# A helical minibinder against a Paenibacillus LytTR-type domain

The starting design is a 66-residue minibinder with three helices, set against an HTH LytTR-type domain-containing protein from Paenibacillus.

Target: MKEISVTRKINGEGLGPLEINHILFLEYDRAINRILVHTKTEIFYTVGTLVYWVEMLNNNGYNFARADRNGVINLSKVEVMDQRFYRGYFEAGMNGKFCPFAKEKFNLLVKELNCVVLT

Starting binder: NNFSEEQIEFMKAFQSDPELKRLKKEHEEALDAGDAKRAKEVNKEIIKLKKAIRERVQAELAAAAQ

The binder's F3, Q7, M11 and F14 lie along the target's C-terminal loop, around V116. Its L31, A36, A39 and K40 cover the target's N60–Y62 loop, while I47, K50 and K51 meet target N114. All structures and binding changes described here are computed, not measured in the laboratory. Each candidate is compared with the baseline, the best design up to that point.

## Q7E

Q7E makes predicted binding much stronger and becomes the baseline. This helix 1 side chain keeps its hydrogen bond to the target's V117 backbone, and its packing shifts from V116 to V117. A charged carboxylate probably accepts a backbone NH bond better than a neutral amide does.

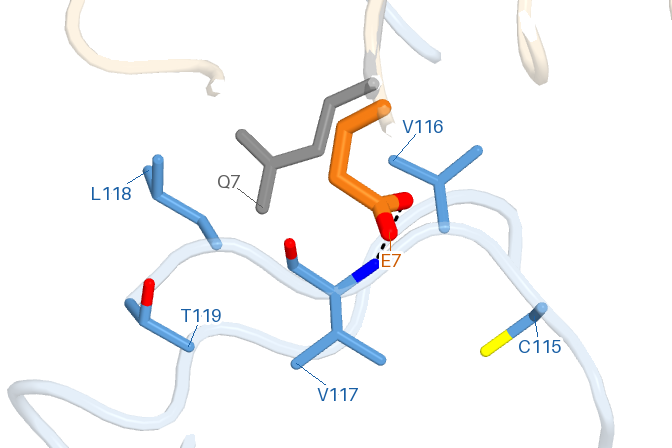
Q7E beside target C115–T119, with the old side chain gray, the new one orange and target residues blue. The close-ups each come from a single predicted structure, whose polar contacts are dashed; the text follows the consensus of the predictions, so the two can differ.

## E7M

With E7M, the binder is far less likely to bind, by the model, and no reliable pose emerges. Methionine has similar reach but no carboxylate, suggesting that the bond to target V117 matters more than filling the space.

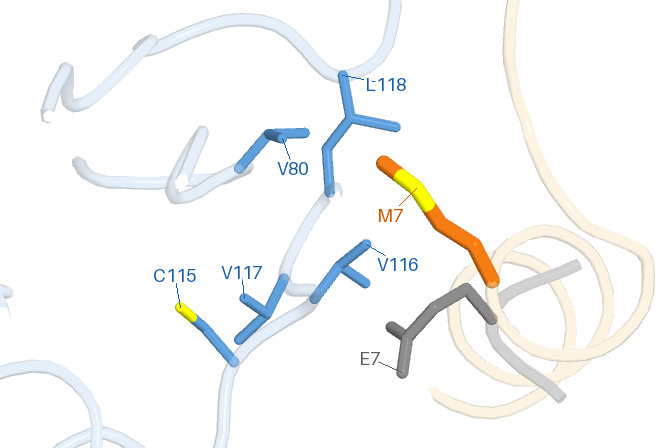
E7M with target V80 and C115–L118.

## K24N

K24N weakens predicted binding. In the baseline, this helix 2 lysine only grazes target E79, and asparagine makes no lasting contact. Losing a positive charge near that glutamate may account for the cost.

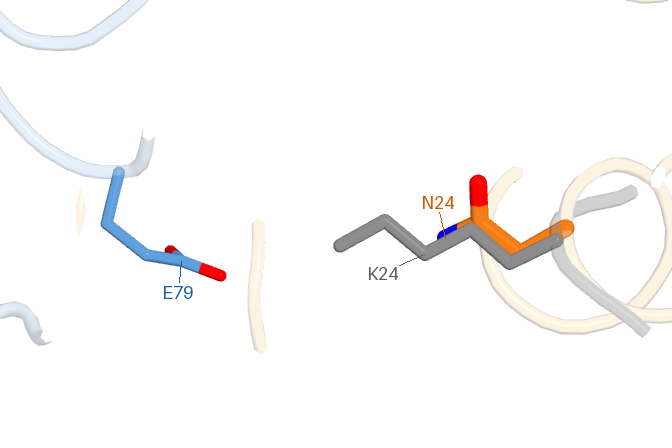
K24N with target E79.

## E7I+M11L+A39Q+K51S

Predicted binding falls sharply for E7I+M11L+A39Q+K51S, which the model cannot place with confidence. Isoleucine cannot make E7's hydrogen bond, and the other substitutions alter residues resting on target V116, G61 and N114. Their separate effects are unknown.

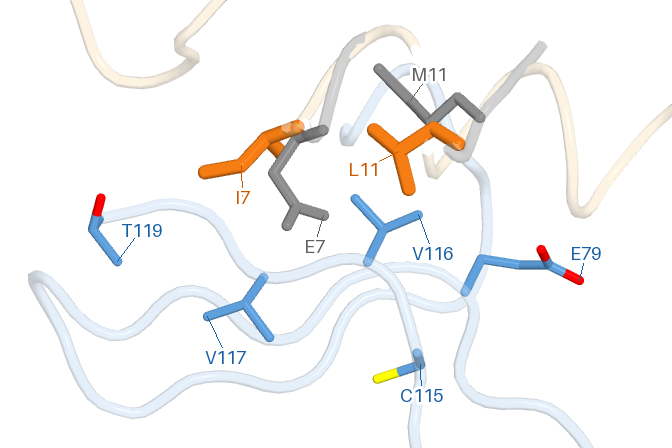
E7I+M11L laid onto the baseline pose, near target E79 and C115–V117.

## E7D+A33K+K40Q+I47V

E7D+A33K+K40Q+I47V is much less likely to bind, by the model. D7 loses the bond to target V117, and V47 loses the one to N114. Q40 still bonds to target N58 but leaves G61, and K33 finds no steady partner. New contacts with target G61 and K2 evidently do not compensate.

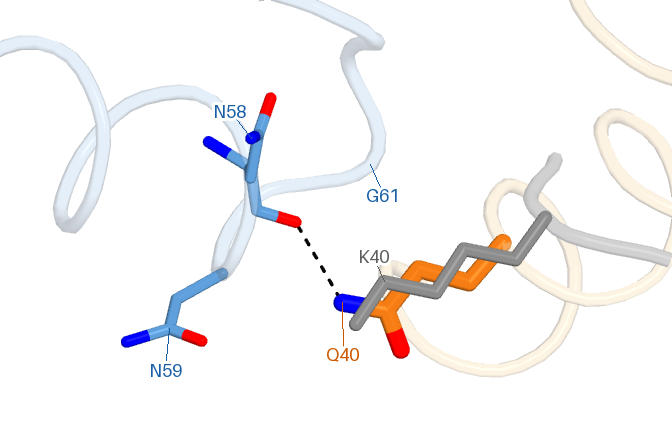
K40Q with target N58, N59 and G61.

## N2T+M11F+K40M+K51G

N2T+M11F+K40M+K51G also gives far weaker predicted binding. F11 adds packing on target A92, and T2 stays peripheral, but M40 loses the bond to N58 and G51 scarcely reaches N114. Glycine may also loosen helix 3, though no substitution can be singled out.

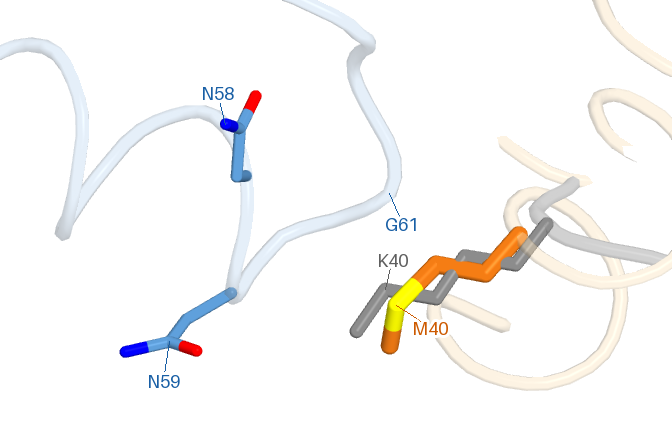
K40M with target N58, N59 and G61.

## E7Q+Q15I+L31I+A33V

The model rates E7Q+Q15I+L31I+A33V far less likely to bind. Q7 retains the bond to target V117 without the charge, and I31 adds K2 to its G61 and Y62 contacts. I15 and V33 make no steady contact, while binder K40 loses its hold. Undoing Q7E plausibly contributes.

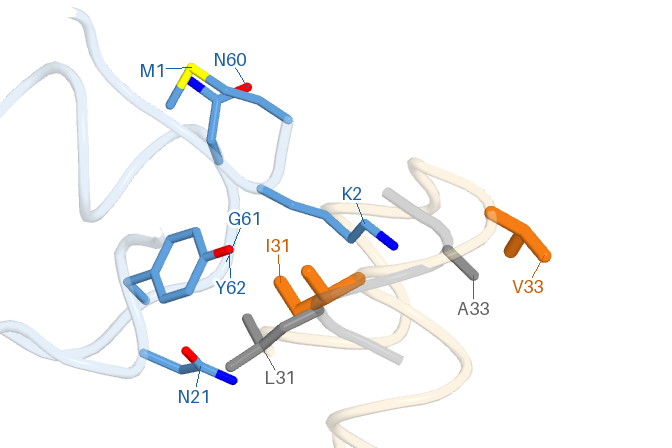
L31I+A33V near target M1, K2, N21 and N60–Y62.

## G34D

G34D leaves predicted binding about the same and is not kept. The aspartate, in the loop after helix 2, forms a salt bridge with target K2, but binder K40 trades N58 and G61 for N59. These changes may offset each other.

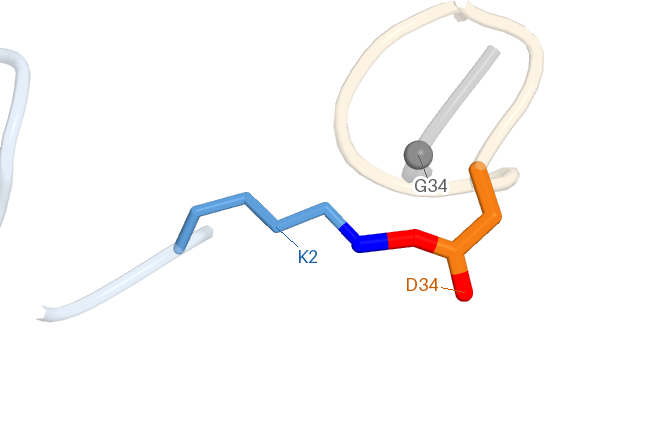
G34D with target K2.

## K40Y

Predicted binding is weaker with K40Y. The helix 3 lysine donates a hydrogen bond to the target's N58 backbone and lies against G61, whereas tyrosine only brushes G61. A rigid, neutral ring seems a poor substitute for a flexible chain with a charged tip.

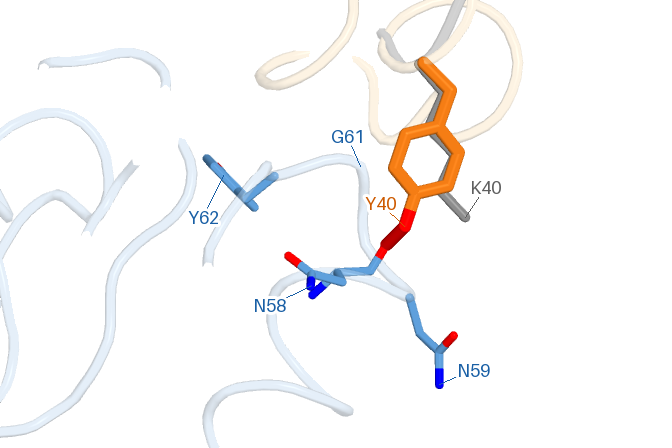
K40Y with target N58, N59, G61 and Y62.

## F3V+A33M+A36L+K40E

F3V+A33M+A36L+K40E is far less likely to bind, by the model, and has no dependable pose. Valine is probably too small to span target V80, M94, V116 and L118 as F3 does. L36 could crowd target N60, E40 cannot donate the bond to N58, and M33 replaces a marginal contact, so the cause is unresolved.

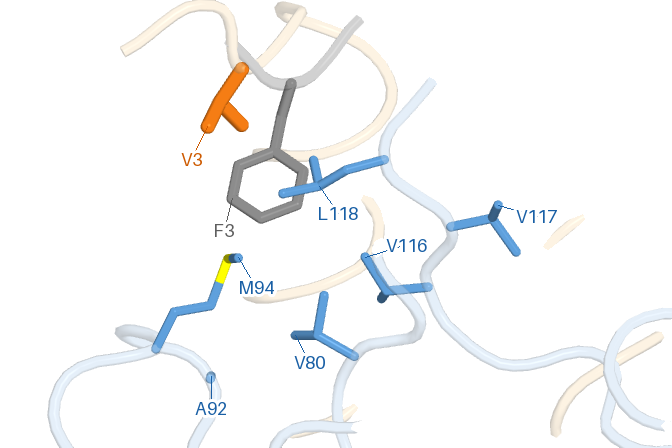
F3V with target V80, A92, M94 and V116–L118.

## F14K

F14K strengthens predicted binding and becomes the baseline. In the preceding baseline, this helix 1 phenylalanine barely reaches target E79. Lysine only skims C115 and V116, while binder E7 gains packing on V116. The contacts explain little, although a positive charge may suit the vicinity of E79.

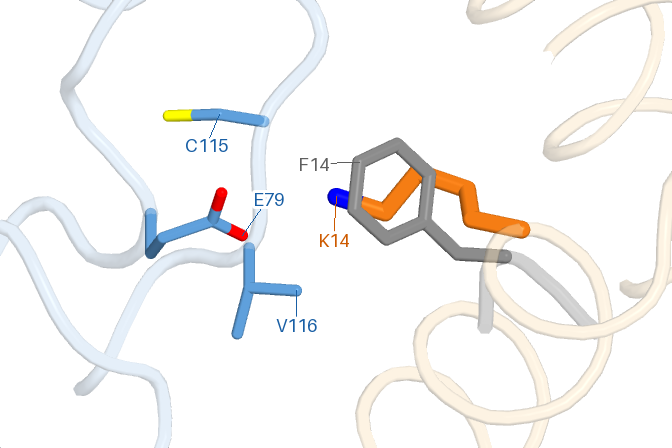
F14K with target E79, C115 and V116.

## E7D

E7D alone makes predicted binding much weaker. Aspartate packs on target V116 but misses the V117 backbone, and binder F10 and K40 lose contacts too, despite a new salt bridge from K14 to target E79. The charge is unchanged, so being one methylene shorter is the likely problem.

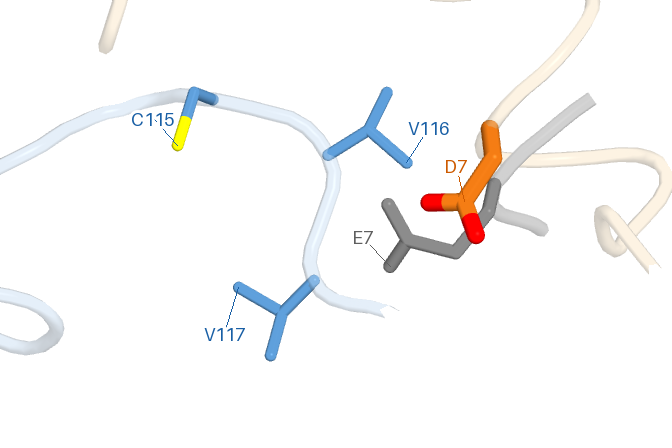
E7D with target C115–V117.

## E28D

E28D makes no appreciable difference to predicted binding, and the baseline stands. The helix 2 glutamate has no steady partner, whereas aspartate hydrogen-bonds to target N21. Such a bond may gain little over bonding to water.

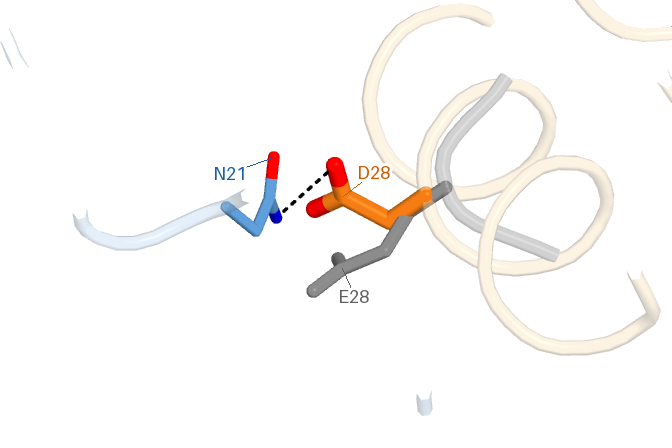
E28D with target N21.

## F10Q

With F10Q, predicted binding is far weaker and the pose becomes uncertain. The helix 1 phenylalanine lies across target N114, C115 and V116. Glutamine lacks its broad nonpolar face, which probably helps seat the helix on this loop.

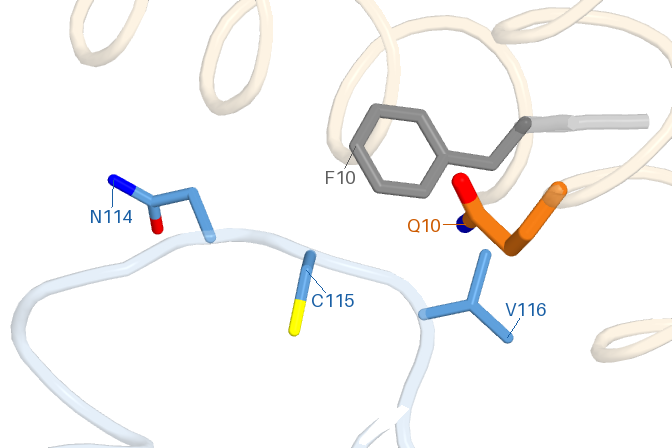
F10Q with target N114–V116.

## H27Q+E28D+N43T+I47M

H27Q+E28D+N43T+I47M is more likely to bind, by the model, and becomes the baseline. In helix 3, M47 makes a backbone hydrogen bond to target N114, which I47 only grazes in the preceding baseline. Q27 gives up a faint contact with target G61, while D28 and T43 just brush N21 and N63. E28D alone is neutral, and the gain cannot be assigned to any one substitution.

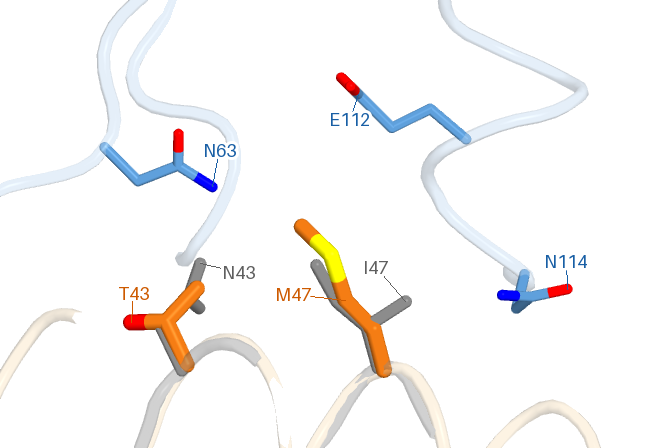
I47M+N43T with target N63, E112 and N114.

## E7Q

E7Q weakens predicted binding. Glutamine keeps both the packing on target V116 and the bond to V117, although binder N1 loses touch with target L118. With the local contacts alike, the comparison again points to the value of glutamate's charge.

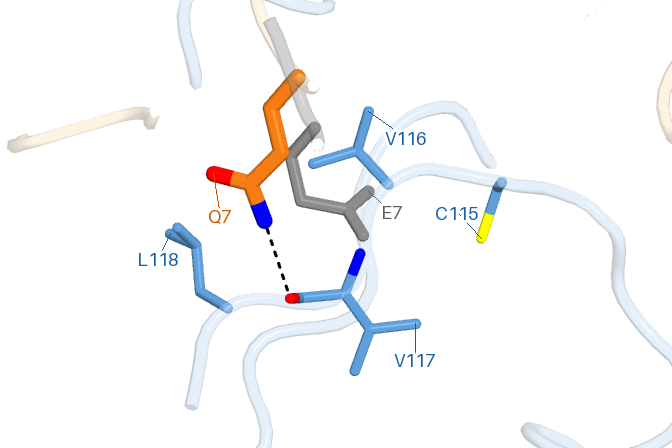
E7Q with target C115–L118.

## N2Q+E7R+F10N+A39K

By the model, N2Q+E7R+F10N+A39K is much less likely to bind, and it yields no trustworthy pose. It removes both the carboxylate facing target V117 and the ring over N114–V116, each costly to lose alone. K39 also adds bulk against target G61, while position 2 has little contact to lose.

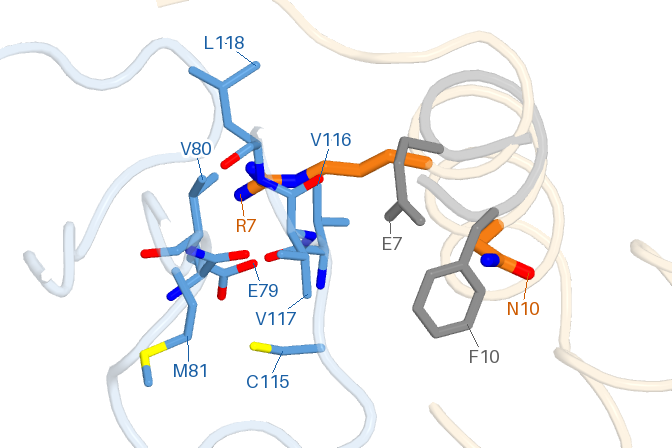
E7R+F10N laid onto the baseline pose, near target E79–M81 and C115–L118.

## K40D

Predicted binding drops steeply with K40D. Like tyrosine, aspartate loses the bond to target N58 and hardly touches G61. Its short reach and a negative charge near backbone carbonyls may explain the larger penalty.

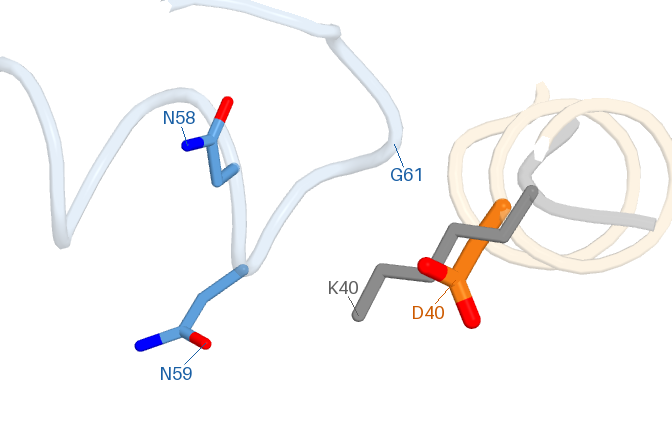
K40D with target N58, N59 and G61.

## The resulting design

The best design carries Q7E+F14K+H27Q+E28D+N43T+I47M. Its predicted binding is much stronger than the starting design's, and its interface is modelled with confidence.

Final binder: NNFSEEEIEFMKAKQSDPELKRLKKEQDEALDAGDAKRAKEVTKEIMKLKKAIRERVQAELAAAAQ

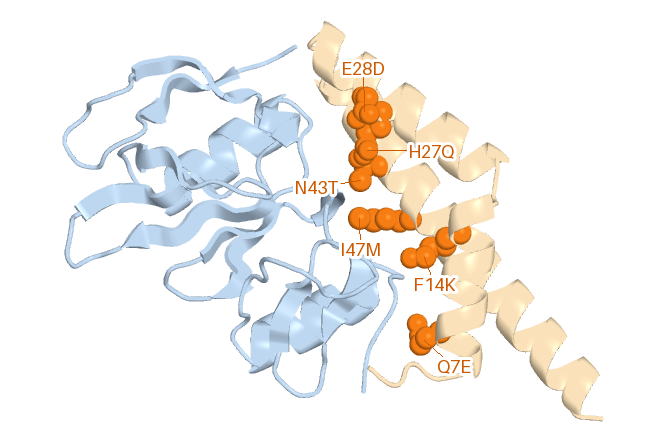
The final complex, with the target pale blue, the binder pale orange and side chains changed from the start as orange spheres.

## What this target wants

The predictions favor a close fit to the target's C-terminal loop. Binder position 7 calls for glutamate, which offers both charge and enough reach for the V117 backbone. Glutamine does less well, and aspartate and methionine far less. F10 supplies a nonpolar ring over target N114–V116, supported by binder F3 and M11, although those two are never changed alone. Binder M47, K50 and R54 meet target N114 and C115.

At the target's N58–Y62 stretch, the model prefers a long, positive hydrogen-bond donor, lysine, at binder position 40. L31 and the small A36 and A39 pack alongside it, but their individual importance is untested. Near target E79, lysine is favored at binder positions 14 and 24.

The changes to avoid, by these predictions, are shortening or neutralizing E7, making F10 polar, and putting an acid or aromatic ring at position 40. Extra polar contacts with target K2 or N21 bring no predicted gain on their own.